Side-chain swaps in a minibinder against a VRR-NUC domain protein

The target was a VRR-NUC domain-containing protein from Thomasclavelia, possibly a single domain of it. Its binding site comprised an exposed strand edge, one face of a helix and the neighbouring loops, with hydrophobic patches lying among charged residues.

Target sequence: MNPETKLQNEIMVKMSELGCIPMRRNVGLFYTQNMIPIHIGTEGEPDIEIICPNGKVLWYEIKTKKGVTRDKQDRFHNELRKLGHLVFVVRSVEQAEQIYNTYVGQTT

Starting binder, 90 residues: SRERRLRRFARRAGAQFKRENFPDARPRFRRRVVGGHVFFVDIFPGRRRTTVAVFALTRRGRFFARYVFYRSGKRHLLRIVLRHIARKLQ

This is the structural model for those sequences.
Amino acid sequence: MNPETKLQNEIMVKMSELGCIPMRRNVGLFYTQNMIPIHIGTEGEPDIEIICPNGKVLWYEIKTKKGVTRDKQDRFHNELRKLGHLVFVVRSVEQAEQIYNTYVGQTT
Amino acid sequence: SRERRLRRFARRAGAQFKRENFPDARPRFRRRVVGGHVFFVDIFPGRRRTTVAVFALTRRGRFFARYVFYRSGKRHLLRIVLRHIARKLQ
């Protein structure tokens, strides 16, 4: 399991513990009924979409220390942000929680 | 049929997901209709978290799959997730 996939799973766990519903897009090859592999998902879409309390949705792109966002991801993320979506590049579980606390965290 | 094509995909993709992530599990395979969309789901209950592989077709007939985590015991969350996805598939 590569480091990004491991971190992705750890972030999924943390966000579920915070009471959110994280969803990751299915990556990798799947076979059609004609045995032709397909990729499932939109290229450039962030790795995780998170349904959060108070009607909020977070989008996380997961990168390790050496991971680089490039043109396709950057363009898609920017289009989401222009439409008012909360999109972040996340490099640690601690950062994922900090973003949640900042943008979703319960207010009384 | 469209639904039969989805079911076949869901069985194959679900089996792959099981082999990779839950080799010893016996998931519950279910058909759901939510928001006018047919879903097939593989439910992997755990002590603290439930994992669900969700399979659907887009309007254009393309395969859609997501892996979803939520806290075990909160069974209403699956319906919430499926409604959210159904809105995206329109």

The binder's fourth strand paired with the target through backbone hydrogen bonds to P22 and R24. Its second helix covered target I21, M23 and I51, while its first helix met the loop around target F30. All structures and outcomes here were computed, and none was confirmed by experiment. Each step made one swap in the parent, the best binder up to that point.

1. R49→E reversed a charge in the binder's third strand, where arginine had rested against target V13. The variant ranked worse and was dropped. No reliable pose emerged, so the glutamate's contacts were unknown, but repulsion from nearby target E17 was a plausible cause.

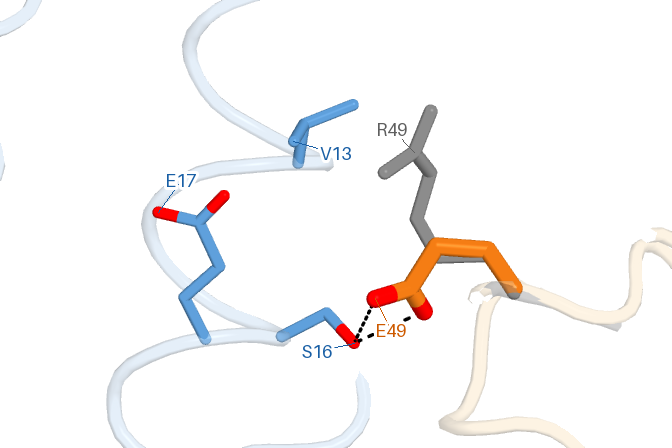
R49→E beside target V13, S16 and E17, with the old side chain gray, the new one orange and target residues blue. Here and below, any dashes link polar atoms that lie close in one sampled model; the discussion ignores those that don't recur across predictions.

2. F69→M replaced a fourth-strand ring that lay against target M12 and V13. The swap was predicted to boost binding greatly, and the variant became the parent. Methionine kept both contacts and the backbone hydrogen bond to target P22, and also reached S16. Its flexible chain probably fitted the target helix better than a rigid ring did.

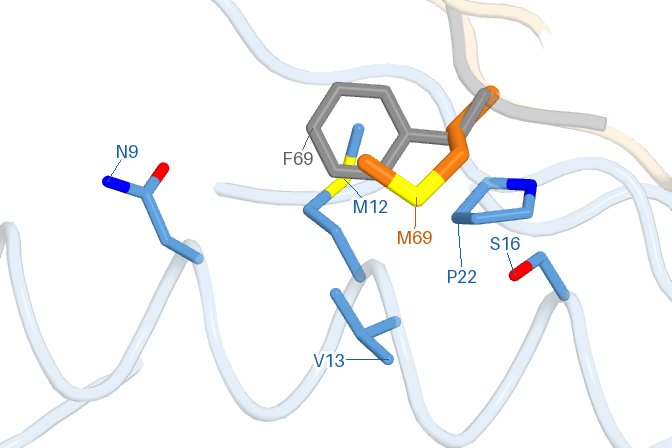
F69→M with target N9, M12, V13, S16 and P22.

3. V81→A trimmed a second-helix residue that touched target I21. This variant was predicted to bind more tightly and was carried forward. Alanine only grazed target I21, M23 and I51, but binder I80 now settled against I21. Removing the branched side chain may have let the helix seat better, and alanine's preference for helices may also have helped.

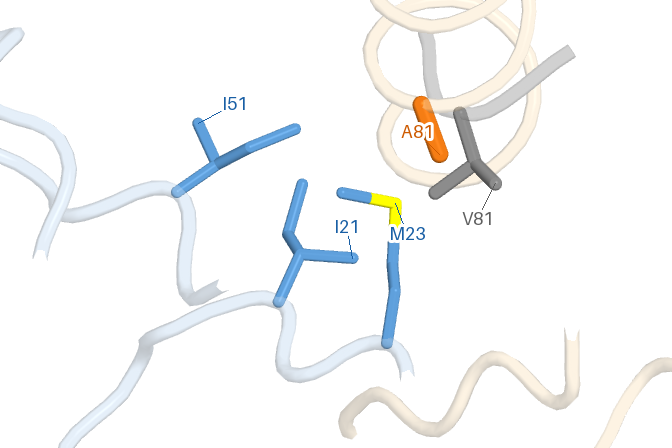
V81→A with target I21, M23 and I51.

4. Q16→A shortened a first-helix residue that brushed the target loop from G28 to Y31. The ranking hardly moved, and the parent stood. Alanine made no lasting contact, suggesting that the glutamine's light touch had contributed little.

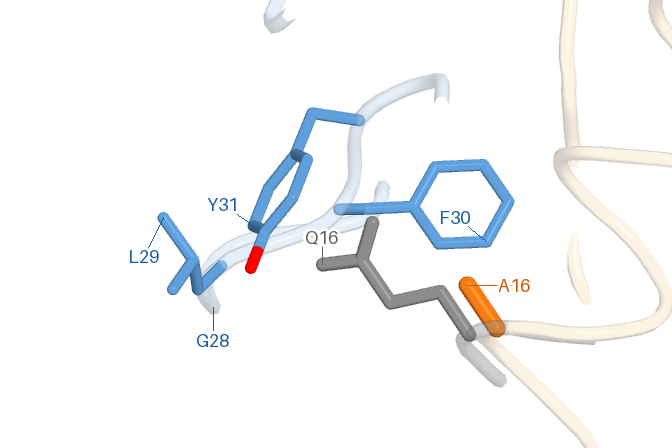
Q16→A beside target G28, L29, F30 and Y31.

5. I85→L altered the branching of a second-helix side chain lying on target M23. The swap was computed to be neutral and was not kept. Leucine covered the same methionine, so either hydrophobic shape apparently served.

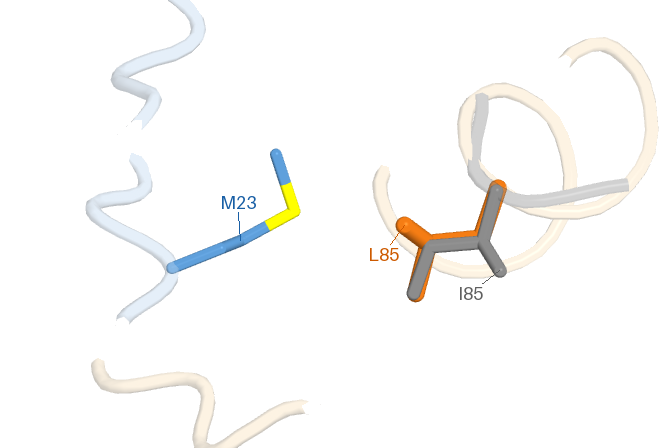
I85→L next to target M23.

6. E20→A removed a first-helix charge that had only glancing contact with target G28. Predicted binding was essentially unchanged, and glutamate stayed. Alanine had no stable partner on the target, consistent with a position at the fringe of the interface.

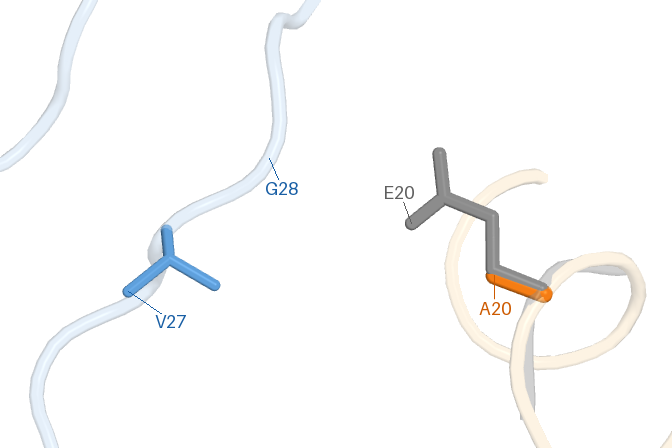
E20→A near target V27 and G28.

7. Y70→F took the hydroxyl from a fourth-strand ring that skimmed target S16 and C20. The variant ranked level with the parent and was set aside. Phenylalanine made the same faint contacts, so the hydroxyl seemed dispensable.

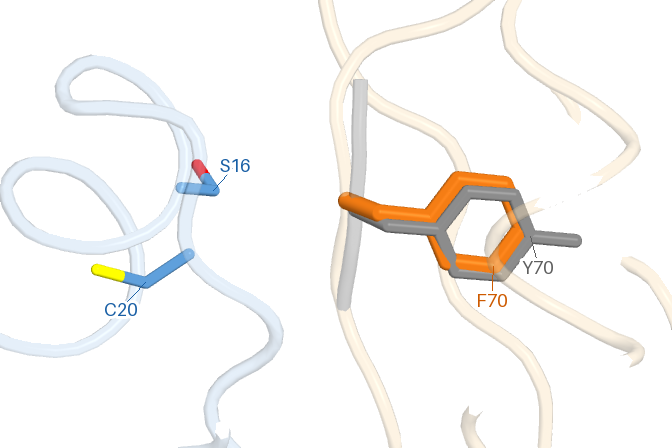
Y70→F with target S16 and C20.

8. F55→R put a charge in the third strand, where phenylalanine had no persistent target contact. The variant was expected to bind about as well, and the parent was retained. Arginine lightly touched target N26. Elsewhere, binder R66 gained contact with target M23 and R24, and binder Y67 gained a hydrogen bond to R24, while binder H84 and K88 lost their packing against target M23 and E49, respectively. These shifts may have cancelled out.

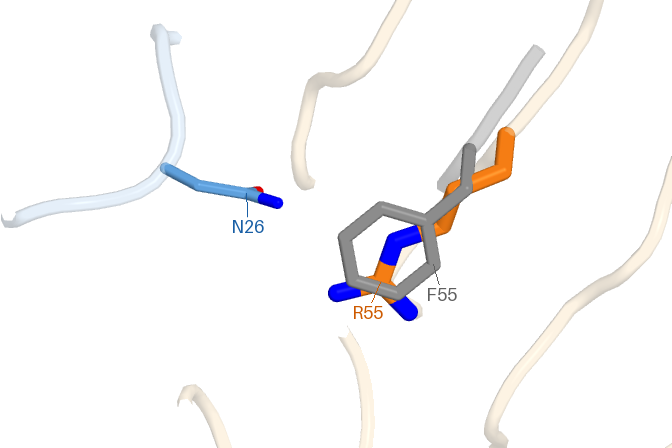
F55→R near target N26.

9. Y67→E placed an acid in the fourth strand, where tyrosine had leaned on target R24 and N26 and shared a backbone hydrogen bond with R24. The swap was computed to be favorable and joined the parent. Glutamate gave up the N26 contact but kept the backbone bond and packing with R24, and added a salt bridge to it. Pairing opposite charges across the two strands probably outweighed the loss of the ring.

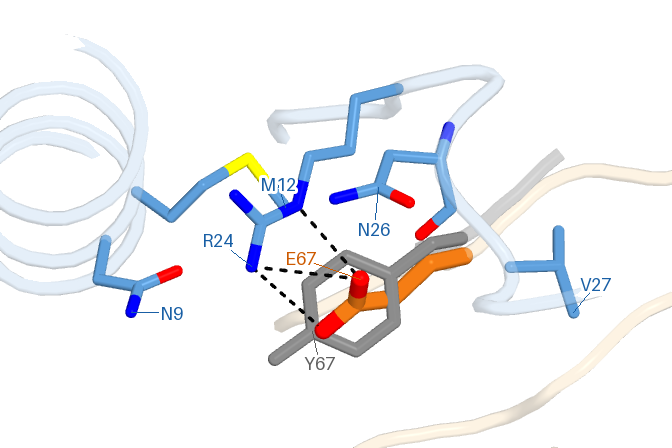
Y67→E with target N9, M12, R24, N26 and V27.

10. A65→P constrained the fourth-strand backbone at a residue that grazed target R25, I38 and I40. The variant ranked about the same and was not adopted. Proline rested against target V27. It often disrupts strands, but was perhaps tolerated because the backbone bonds to the target lay further along, at binder positions 67 and 69.

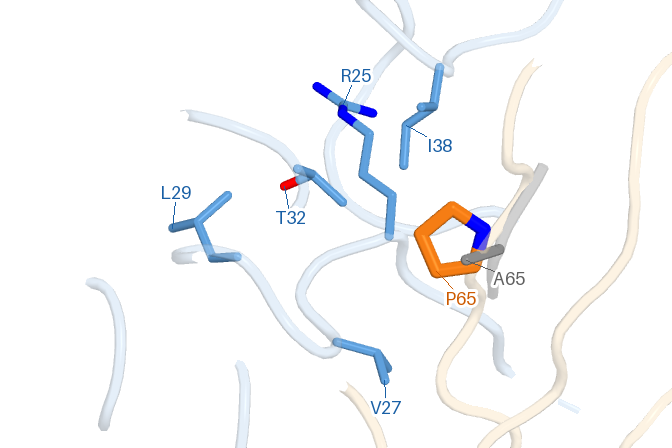
A65→P with target R25, V27, L29, T32 and I38.

11. A65→F put a large ring in place of the same alanine, with its faint contacts to target R25, I38 and I40. Predicted binding held steady, so alanine remained. Phenylalanine reached target N26, L29 and F30, while binder K88 lost its packing against target E49. Covering more of this loop evidently brought no net benefit.

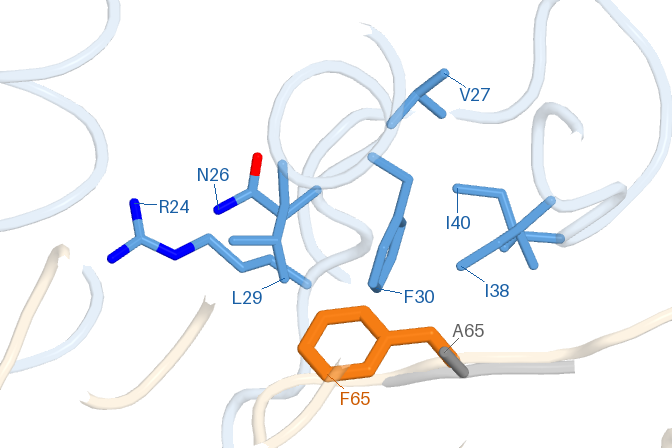
A65→F with target R24, N26, V27, L29, F30, I38 and I40.

12. F63→V reduced a fourth-strand residue that sat against target I36. The computed effect was negligible, and the parent stood. Valine met target I38 instead, and binder R49 picked up target S16. One hydrophobic contact seemed to substitute for another.

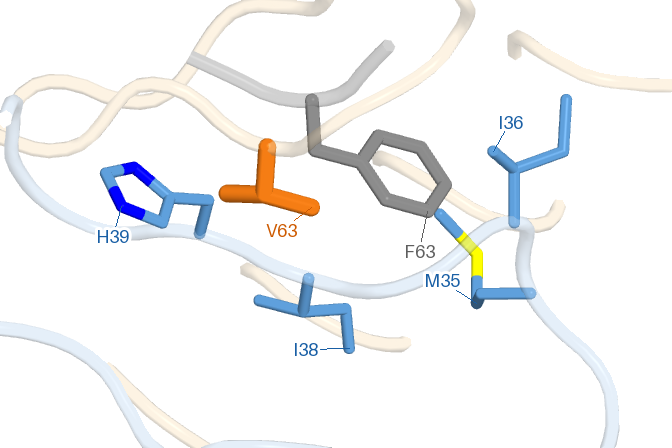
F63→V beside target M35, I36, I38 and H39.

13. R71→T replaced a fourth-strand arginine that lay along target S16 and E17. The variant ranked alongside the parent and was not kept. Threonine formed a hydrogen bond to the backbone of target S16, which may have compensated for the longer side chain's contacts. Binder K88 again lost its packing against target E49.

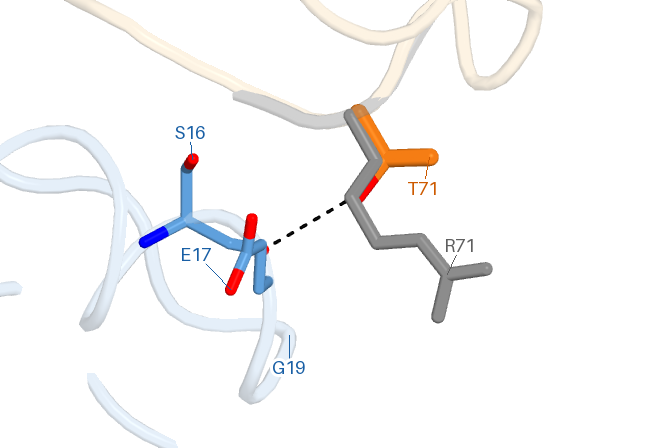
R71→T with target S16, E17 and G19.

14. K88→R exchanged basic residues in the second helix, where lysine formed salt bridges with target E45 and E49 and also packed against the latter. No real change in binding was predicted, and lysine stayed. Arginine preserved both bridges without that packing, suggesting that either positive group suited this acidic patch.

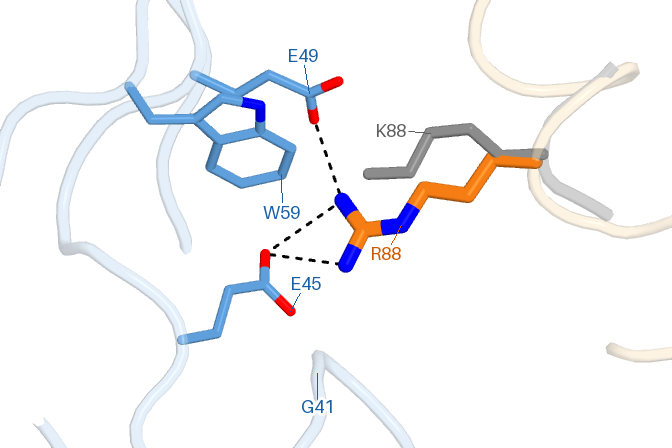
K88→R with target G41, E45, E49 and W59.

15. F17→M substituted a flexible chain for a first-helix ring that just reached target N26. The swap was computed to be neutral and was left out. Methionine found no consistent target contact, and binder K88 no longer packed against target E49. Neither loss appeared to matter much.

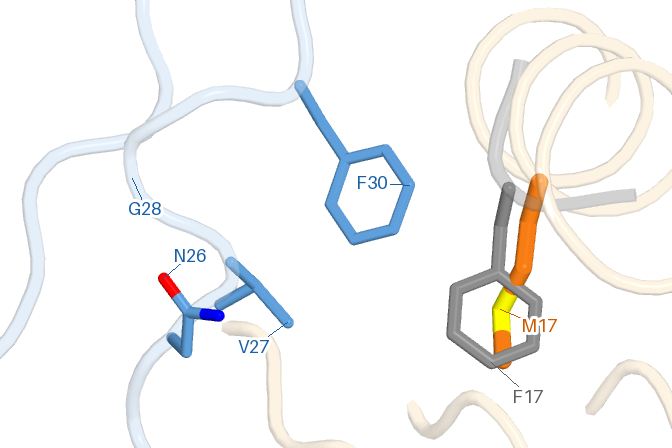
F17→M near target N26, V27, G28 and F30.

16. R48→H changed a binder loop residue that had formed a salt bridge with target E17 in the starting design but had no stable contact in the current parent. The ranking was about the same, and arginine was retained. Histidine did not engage the target either, which probably explained the indifference.

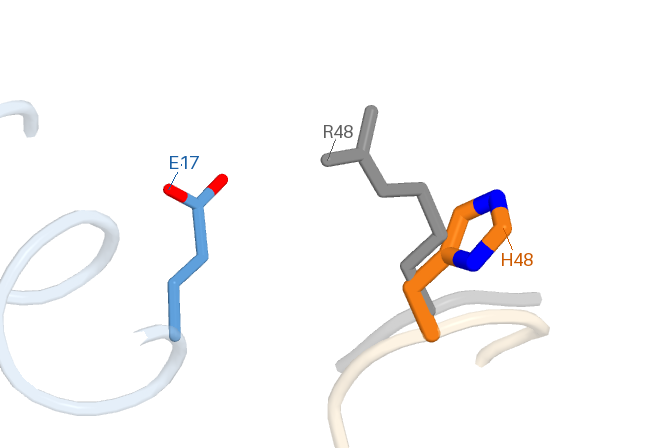
R48→H near target E17.

The best design overall was the parent established in step 9. It carried Y67→E / F69→M / V81→A, ranked far better than the start and had a confidently predicted interface.

Final binder: SRERRLRRFARRAGAQFKRENFPDARPRFRRRVVGGHVFFVDIFPGRRRTTVAVFALTRRGRFFAREVMYRSGKRHLLRIALRHIARKLQ

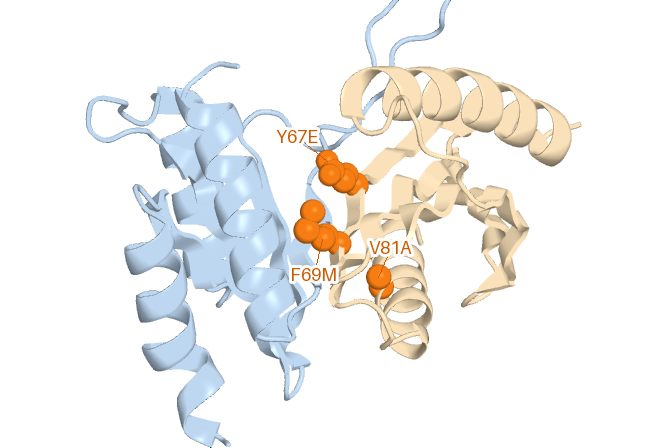
The final complex, with the target pale blue, the binder pale orange and side chains that differ from the start as orange spheres.

For this target, the predictions favored a binder strand paired with the backbone of target P22 and R24, carrying side chains matched to their neighbours. Flexible, hydrophobic methionine at binder position 69, against target M12, V13 and S16, gave the largest gain. Glutamate at binder position 67 complemented target R24. Flanking that glutamate, binder V68 covered target M23 and binder R66 formed a salt bridge with target E45, although neither was varied.

On the binder's second helix, the predictions favored a small residue at 81 among larger hydrophobic ones: L77 and I80 on target I21, and isoleucine or leucine at 85 on target M23. Binder H84 hydrogen-bonded to target E49, and either lysine or arginine at binder position 88 served target E45 and E49. Arginine at binder position 49 touched target V13 and, in the final model, paired with target E17.

The binder residues to avoid, by these predictions, were glutamate at 49, phenylalanine at 69, tyrosine at 67 and valine at 81. The swaps tried in the first helix and opposite the target's loops made little difference. The predicted gains came from matching shape and charge around the target strand from I21 to R24.